User: What surface does this antibody Fv cover on prefoldin subunit 5 (PFD5) from Arabidopsis thaliana?

Target: MASSSSRGEMEKMGIDQLKALKEQADLEVNLLQDSLNNIRTATVRLDAAAAALNDLSLRPQGKKMLVPLTASLYVPGTLDEADKVLVDIGTGYFIEKTMDDGKDYCQRKINLLKSNFDQLFEVAAKKKSVADEAGMVLQAKVKQLTAATTS

Starting Fv: VH: EVQLVESGGGLVRPGRSLRLSCTVSGFTFGDYAMSWVRQAPGKGLEWISFIRSKAYGGTTEYAASVKGRFTISRDDSKNIAYLQMNSLKTEDTAVYYCARDEDFGIYWEGYFDLWGQGTTVTVSS VL: DIQMTQSPSSLSASVGDRVTITCRTSQGISSALAWYQQKPGKAPKLLIFDASSLESGVPSRFSGSGSGTVFTLTISSLQPEDFAAYYCQQFNSYPLTFGQGTRLEIK

The two are predicted to dock like this:
């Protein structure tokens, strides 16, 4: 039930209420920015894992295991066993997948992360707007009180 | 010790409102996305809503059947998830389960490794 | 929305039988499929995730297979406690959807 609050509604608030509103909004913006960065980092890791799986699927069976390019992708043993990979599912647990299923998994997660980034970016932008508006109204109210109390 | 306990179900007339609670214990609730899933008498399971962790915006999704009428929310300081159900219809009669999404953090997988025992909502005129 | 169709809708079998339940999807979901068991009066319980991965604590007689649009749940040697309803669920895209369920009765 957010107000993309009009300035008029904020101007009815007291200085302490505005400070609390701005502080909360600033905190939320900071947390959301951290989360956006985490999504970007995870997307880069999954892109690298997908590329590594693609390279691995082009090699003859019997090759030595490639050194993982990311922390999210490991190939157990030698490629003698290896139309299978272990995929880090983001909780410290690994699941076994065929290389094709591993590529599909990475792509599904990349698509999810890109959609989540877009949604979260919109939330962060709206919260930032609330913080900026609250700051402007607060500054104006402080100016009025300072002018009223100077003699 | 790890559990979800739903409450707040009951008998209500169509058009009325009801709020369900899901009380969490034995794990760090704030780290998880949570869903509500319902089951009409003698019928199958229907996913109805989900809420992300606060770190990922607390954003929500709804099934078309409840969008605009139901609101999912969370209070991480109390370890409670809520489902506010407004404008109830007879077809909303079901057992309502809260369910934990498997994922931590930035992944919310969409399958559920922990379920509550459910609370029954009956909407009858 | 992704439609999930289970077959059979109900099934009677004897202890020790091998049982197979099929889930078909209206479009490809790769391996984004879970299987649940629900006993009468109880909440669902996760058996299988990612089409074939066995959840911790689930007996090894349960297995899952499939990719794309056709998936199976197999119970290799049916036990009396396996009397339940079984549901498939896709988690490829929203809205999340479940199959209509398969009721397994033990003769």
């Amino acid at each position: 039930m957010a107000s993309s609050s009009s300035r008029g509604e904020m101007e009815k608030m007291g200085i302490d209420q505005l400070k609390a509103l701005k502080e909360q909004a600033d905190l939320e913006v900071n947390l959301l920015q951290d989360s956006l960065n985490n999504i970007r980092t995870a997307t880069v890791r999954l892109d690298a894992a997908a590329a590594a799986l693609n390279d691995l699927s082009l090699r003859p069976q019997g090759k030595k295991m490639l050194v993982p390019l990311t922390a999210s992708l490991y190939v157990p043993g030698t490629l003698d066993e290896a139309d299978k990979v272990l995929v880090d599912i983001g909780t410290g647990y690994f699941i076994e997948k065929t290389m094709d299923d591993g590529k599909d998994y990475c792509q599904r997660k990349i698509n999810l992360l890109k959609s989540n980034f877009d949604q979260l970016f919109e939330v962060a932008a709206k919260k930032k707007s609330v913080a900026d508006e609250a700051g402007m109204v607060l500054q104006a109210k402080v100016k009025q009180l300072t002018a009223a109390t100077t003699s | 010790e790890v559990q979800l306990v739903e409450s707040g179900g009951g008998l209500v007339r169509p058009g009325r409102s009801l709020r369900l609670s899901c009380t969490v214990s034995g794990f760090t609730f704030g780290d998880y996305a949570m869903s509500w899933v319902r089951q009409a008498p003698g019928k199958g399971l229907e996913w109805i809503s989900f809420i992300r962790s606060k770190a990922y915006g607390g954003t929500t999704e709804y099934a078309a059947s409840v969008k605009g009428r139901f609101t999912i929310s969370r209070d991480d300081s109390k370890n409670i998830a809520y489902l506010q159900m407004n404008s109830l219809k007879t077809e909303d009669t079901a057992v309502y389960y809260c369910a934990r999404d498997e994922d931590f953090g930035i992944y919310w997988e969409g399958y559920f490794d922990l379920w509550g025992q459910g609370t029954t909502v009956t909407v009858s005129s | 929305d992704i439609q999930m169709t289970q077959s059979p809708s109900s099934l009677s079998a004897s202890v020790g039988d091998r049982v197979t339940i099929t889930c078909r999807t209206s479009q490809g979901i790769s391996s984004a499929l879970a299987w649940y068991q629900q006993k009468p009066g109880k909440a669902p319980k996760l058996l299988i995730f990612d089409a074939s991965s066995l959840e911790s604590g689930v007996p090894s007689r349960f297995s899952g297979s499939g990719s794309g649009t056709v998936f199976t749940l197999t119970i290799s040697s049916l036990q009396p406690e396996d009397f339940a309803a079984y549901y498939c669920q896709q988690f490829n895209s929203y809205p999340l959807t479940f199959g209509q369920g398969t009721r397994l009765e033990i003769k």

Model: It covers two helical stretches and a neighbouring loop and strand, mixing hydrophobic, polar and charged side chains. All structures and binding effects here are computed; none of these antibodies has been made or assayed. H: and L: mark the heavy and light chains, target residues have no prefix, and numbering is sequential along each chain. The template is the best design so far.

User: What about H:phenylalanine 104 to tyrosine with L:alanine 32 to aspartate? The originals rest against Thr91 and Arg108, respectively.

Model: This mutant ranks slightly worse and is dropped. Its placement is too uncertain to reveal contacts or implicate either substitution.

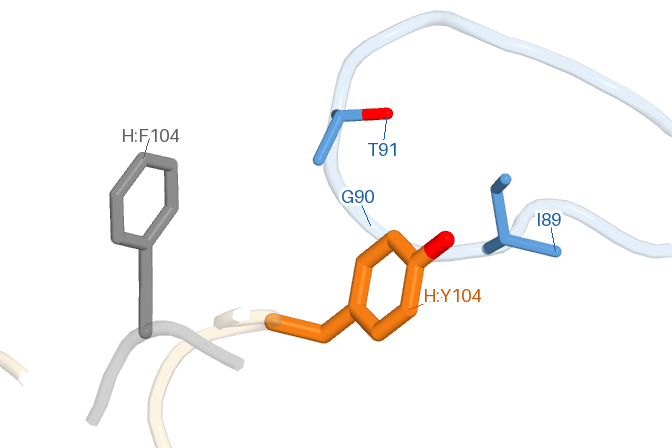
H:phenylalanine 104 to tyrosine near Ile89, Gly90 and Thr91, with the old side chain gray, the new orange and target residues blue. Dashes in these pictures mark polar contacts in a single prediction; some don't hold up in repeat predictions, and the text doesn't count them.

User: Suppose H:phenylalanine 104 to tyrosine comes with H:isoleucine 106 to leucine? That isoleucine touches Leu113.

Model: The pair ranks slightly better and becomes the template. H:Tyr104 still meets Thr91, H:Leu106 meets Asn38, and L:Phe91 leaves Arg108. Since tyrosine is tolerated here, L:Asp32 may explain the earlier setback.

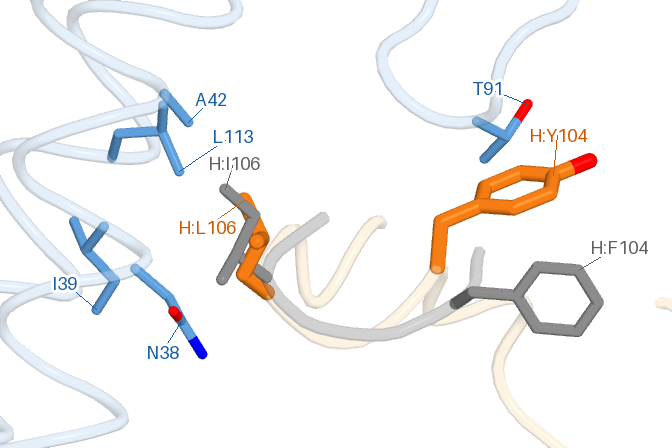
H:isoleucine 106 to leucine and H:phenylalanine 104 to tyrosine, with Asn38, Thr91 and Leu113.

User: And H:glutamate 61 to arginine with H:leucine 106 to isoleucine? The framework glutamate grazes Gln119; the leucine contacts Asn38.

Model: It ranks about the same, so the template stays. H:Arg61 also only grazes Gln119. H:Ile106 adds Ile39, Leu113 and a backbone hydrogen bond to Asn116, perhaps offset by H:Tyr104 leaving Thr91.

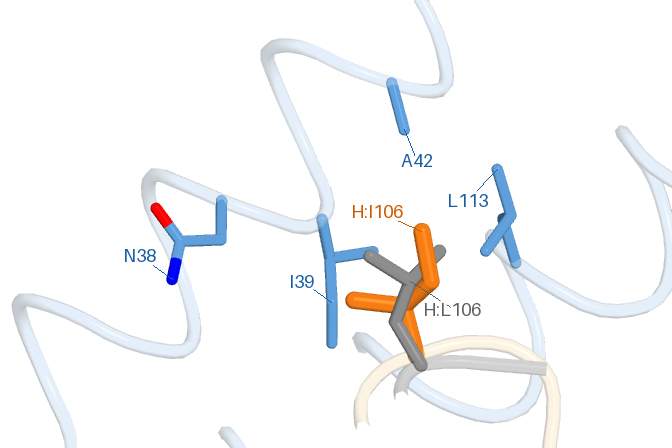
H:leucine 106 to isoleucine beside Asn38, Ile39 and Leu113.

User: What if H:leucine 106 to isoleucine accompanies L:serine 30 to tyrosine? The serine skims Asp104 and Arg108.

Model: The ranking hardly moves, and neither is kept. L:Tyr30 lies against both residues and H:Ile106 against Ile39, Ala42 and Leu113, without evident benefit.

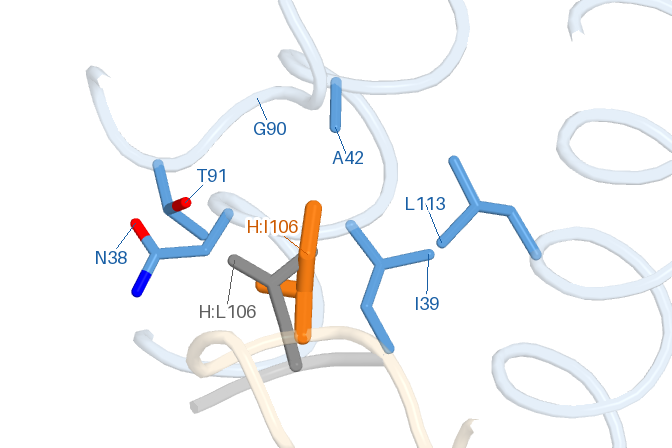
H:leucine 106 to isoleucine among Ile39, Ala42, Thr91 and Leu113.

User: How about H:glycine 110 to aspartate, at a CDR-H3 position with no lasting target contact?

Model: It is predicted to bind slightly more tightly and is carried forward. The aspartate has no stable contact either, but H:Ala55 gains Leu31 and L:Ser56 gains Tyr93. Replacing flexible glycine may steady the loop.

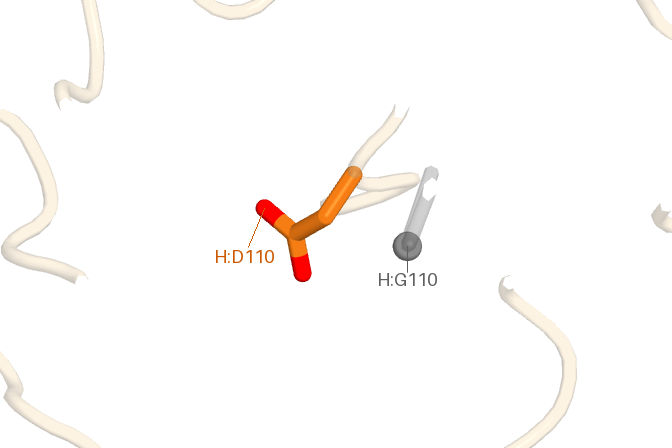
H:glycine 110 to aspartate, with no target residue near enough to draw.

User: And H:leucine 106 to isoleucine alone? Leucine now touches Ile39 and Leu113, with a backbone hydrogen bond to Asn116.

Model: The two rank about level, so leucine stays. Isoleucine makes the same contacts, suggesting that either isomer suits this hydrophobic patch.

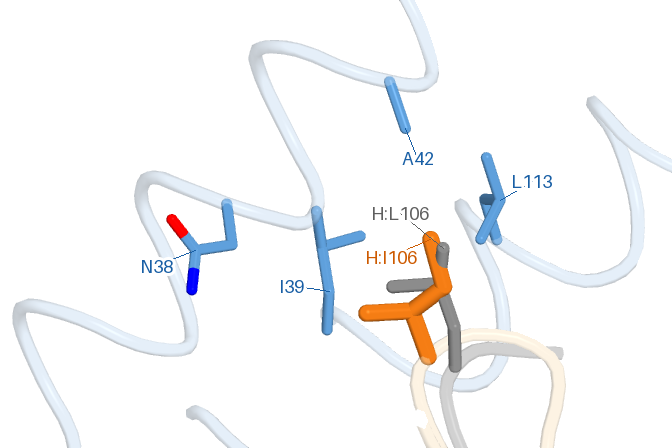
H:leucine 106 to isoleucine near Ile39 and Leu113.

User: What about H:threonine 59 to tyrosine, H:leucine 106 to isoleucine and H:aspartate 110 to glycine? Of the old residues, only leucine consistently touches the target.

Model: This mutant ranks worse and is discarded. No reliable placement emerges. Isoleucine alone is neutral, so suspicion falls on bulky H:Tyr59, the restored glycine, or both.

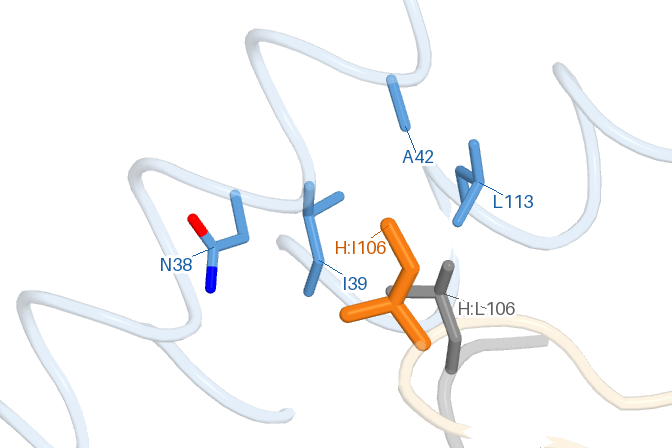
H:leucine 106 to isoleucine with Asn38, Ile39, Ala42 and Leu113.

User: And those substitutions at H:106 and H:110 with H:glutamate 61 to tyrosine instead? The glutamate currently has no persistent contact.

Model: Predicted binding is weaker, and the template stands. H:Tyr61 hydrogen-bonds to Gln119, but H:Ile106 lacks the Asn116 bond and L:Ser56 leaves Tyr93. Both mutants restoring H:Gly110 rank worse, which supports aspartate there without isolating its effect.

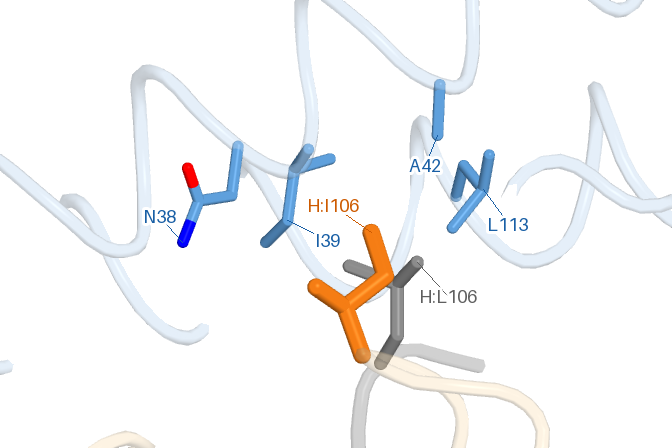
H:leucine 106 to isoleucine, shown with Asn38, Ile39 and Ala42.

User: What about H:threonine 59 to isoleucine, H:tyrosine 104 to glutamate and L:serine 53 to isoleucine? The serine brushes Ile95 and Lys97; the others have no firm contact in this template.

Model: The combination ranks better and becomes the template. H:Ile59 settles against Gln119 and Val123, and L:Ile53 against Ile89 and Ile95, while H:Glu104 finds no regular partner. Exchanging small hydroxyl side chains for hydrophobic ones plausibly buries more nonpolar surface, outweighing losses such as H:Tyr56 leaving Ile39. No substitution can be credited individually.

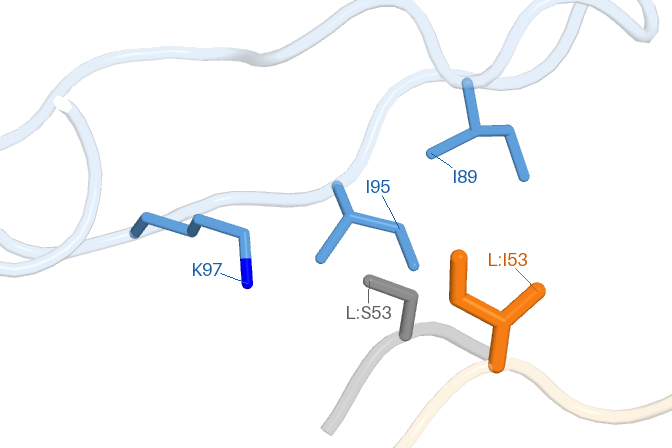
L:serine 53 to isoleucine beside Ile89, Ile95 and Lys97.

User: How do H:alanine 33 to threonine, H:leucine 106 to isoleucine and L:aspartate 50 to glutamate fare? The alanine lacks stable contacts, the leucine meets Asn38, Ile39 and Asn116, and the aspartate forms a salt bridge with Arg108.

Model: They leave the ranking essentially unchanged and are set aside. L:Glu50 preserves the bridge, H:Ile106 adds Leu113, and H:Thr33 stays unengaged. Losses elsewhere, including the L:Ser31 hydrogen bond to Arg108, may cancel any gain.

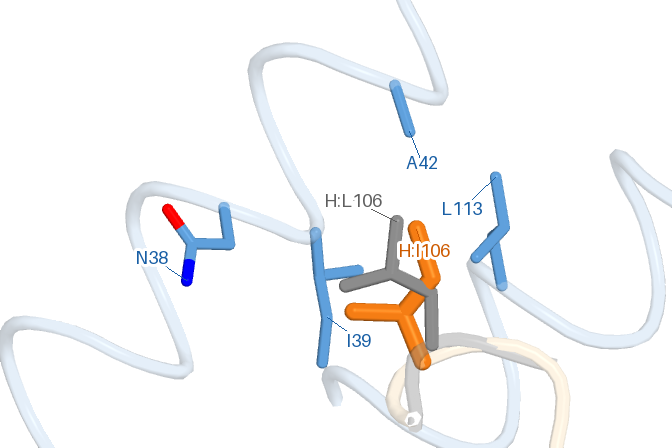
H:leucine 106 to isoleucine next to Asn38, Ile39 and Leu113.

User: And L:alanine 32 to glutamate? The alanine only just reaches Arg108.

Model: It is predicted to bind more weakly, so alanine stays. Glutamate forms a salt bridge with Arg108, but L:Ser30 loses its contact there. Crowding or stripping water from the carboxylate may cost more than the bridge returns, which also fits the earlier L:Asp32 mutant.

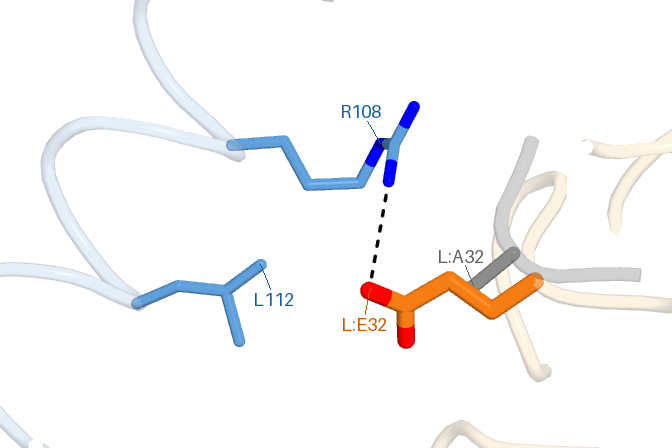
L:alanine 32 to glutamate near Arg108 and Leu112.

User: What does H:glutamate 102 to arginine do? That glutamate has no settled target partner.

Model: The mutant ranks much the same and is not adopted. Arginine merely brushes Thr91, so this position probably tolerates either charge.

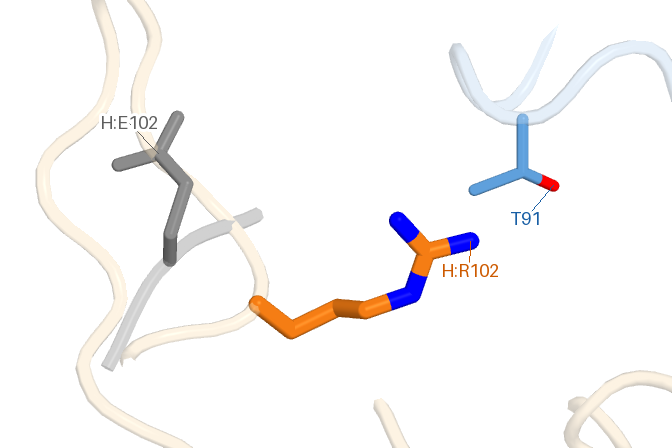
H:glutamate 102 to arginine beside Thr91.

User: And L:aspartate 50 to glutamate by itself, at the Arg108 salt bridge?

Model: Predicted binding is similar, leaving the template unchanged. The longer side chain keeps the bridge and reaches Tyr105, while L:Ser31 loses its Arg108 bond. Either acid seems to serve.

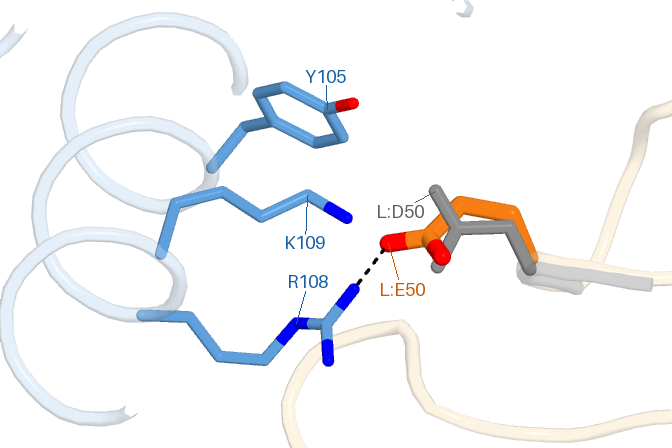
L:aspartate 50 to glutamate with Tyr105, Arg108 and Lys109.

User: What if H:glutamate 102 to arginine, H:leucine 106 to isoleucine and L:aspartate 50 to glutamate come together, from those same starting contacts?

Model: Together they rank slightly better, and all enter the template. H:Ile106 adds Leu113, L:Glu50 adds Tyr105, and H:Arg102 has no consistent contact. Each looks neutral alone, so small effects may be adding up.

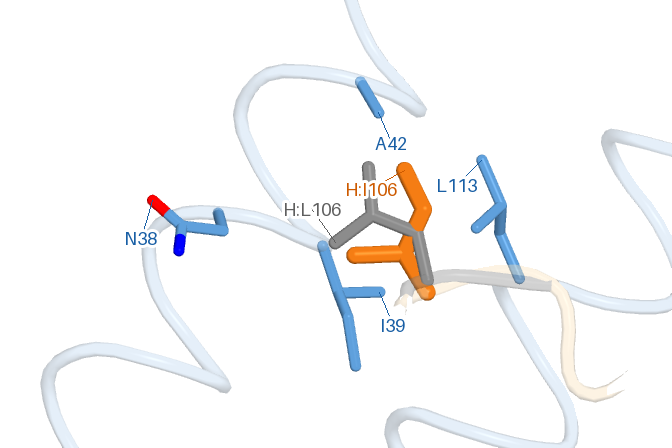
H:leucine 106 to isoleucine amid Asn38, Ile39, Ala42 and Leu113.

User: How about H:alanine 33 to threonine, H:glycine 58 to tyrosine, H:glycine 105 to aspartate, L:glycine 28 to arginine and L:leucine 96 to tyrosine? None of the originals reliably touches the target.

Model: This mutant ranks slightly better and takes over as template. The new residues make no lasting contacts either, though H:Ile59 gains Leu120, L:Phe49 gains Tyr93 and L:Ser31 hydrogen-bonds to Lys97. Altered loop shape is possible, but the contacts do not identify a cause.

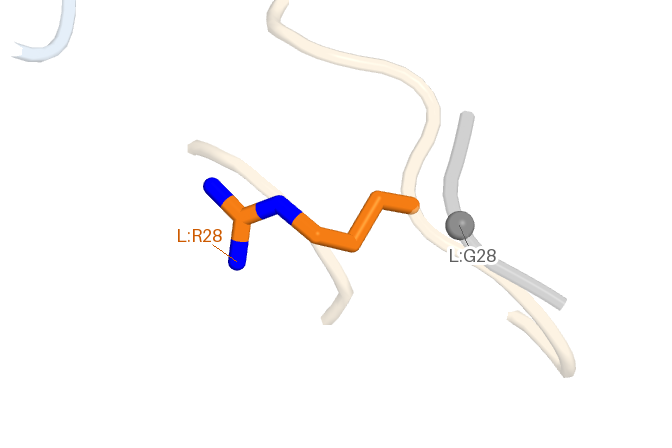
L:glycine 28 to arginine, with no target residue within drawing range.

User: And H:glutamate 109 to glutamine? The glutamate forms salt bridges with Arg108 and Lys109 and leans on Leu112.

Model: It ranks about equally, and glutamate remains. Glutamine hydrogen-bonds to both basic residues and keeps Leu112, so polar pairing apparently suffices without the charge.

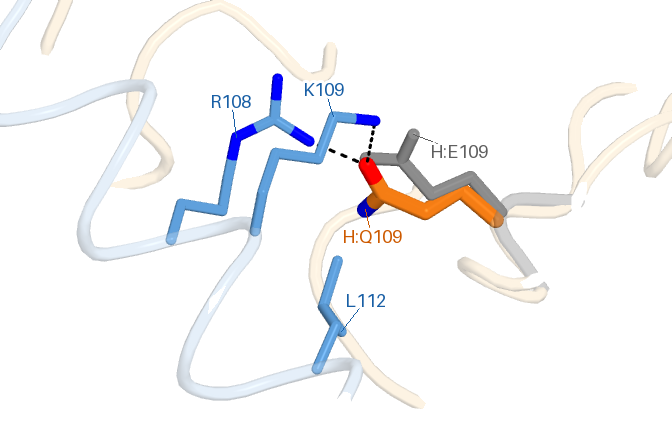
H:glutamate 109 to glutamine near Arg108, Lys109 and Leu112.

User: What about H:isoleucine 106 to phenylalanine, L:arginine 28 to glycine and L:serine 31 to aspartate? The isoleucine side chain contacts Asn38, Ile39 and Leu113, the arginine is unengaged, and the serine bonds to Lys97.

Model: Predicted binding is slightly weaker, so none is kept. H:Phe106 trades Leu113 for Ala42. L:Asp31 forms salt bridges with Lys97 and Arg108, while L:Glu50 switches from Arg108 to Lys109. The ring may fit less well, or the acids may compete; losing L:Arg28 could also matter.

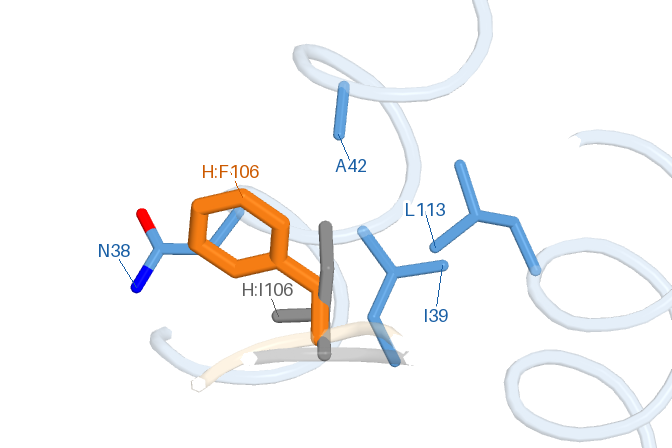
H:isoleucine 106 to phenylalanine among Asn38, Ile39, Ala42 and Leu113.

User: And H:tryptophan 108 to leucine? The tryptophan lies against Asn116 and Gln119.

Model: There is no clear change in rank, and tryptophan stays. Leucine keeps Asn116 but loses Gln119, while L:Ser30 gains contacts with Asp104 and Arg108. The large ring appears dispensable.

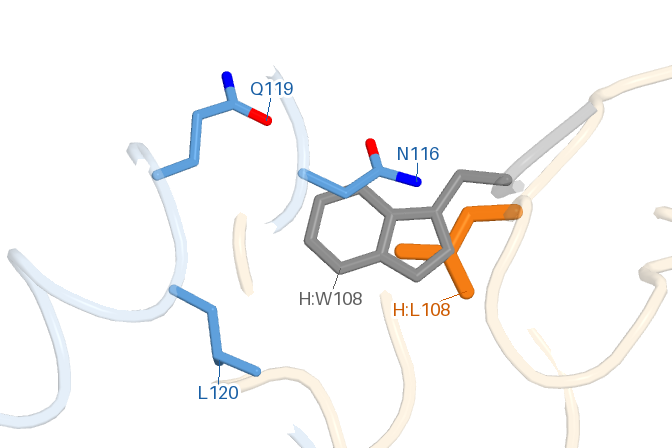
H:tryptophan 108 to leucine beside Asn116, Gln119 and Leu120.

User: Which design is best overall, and what does this target want?

Model: The current template ranks far better than the start, with moderate confidence in its predicted interface.

Its sequence: VH: EVQLVESGGGLVRPGRSLRLSCTVSGFTFGDYTMSWVRQAPGKGLEWISFIRSKAYGYITEYAASVKGRFTISRDDSKNIAYLQMNSLKTEDTAVYYCARDRDEDIYWEDYFDLWGQGTTVTVSS VL: DIQMTQSPSSLSASVGDRVTITCRTSQRISSALAWYQQKPGKAPKLLIFEASILESGVPSRFSGSGSGTVFTLTISSLQPEDFAAYYCQQFNSYPYTFGQGTRLEIK

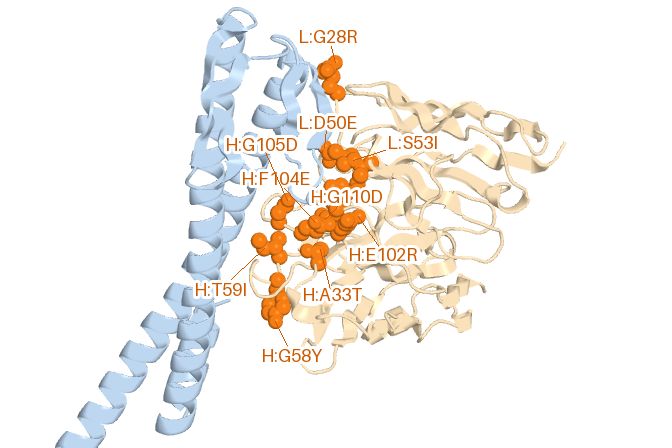
The whole final complex, target pale blue and binder pale orange, with side chains that differ from the start as orange spheres.

The predictions favor a hydrophobic CDR-H3 against the helices: isoleucine or leucine at H:106 by Ile39 and Leu113, alongside H:Tyr107, never varied, on Leu46, Lys109 and Leu113. Both positions make backbone hydrogen bonds to Asn116, which H:108 can cover with tryptophan or leucine. On the flanks, they favor H:Ile59 by Val123 and L:Ile53 by Ile89 and Ile95, though these arrive together with H:Glu104.

Around basic Arg108 and Lys109, the modelled preference is for either acid at L:50 and glutamate or glutamine at H:109. Away from direct contact, aspartate is favored over glycine at H:110. The predictions argue against replacing small L:Ala32 with an acid and, more tentatively, against combining H:Phe106, L:Gly28 and L:Asp31. An extra salt bridge to this basic patch does not by itself improve predicted binding.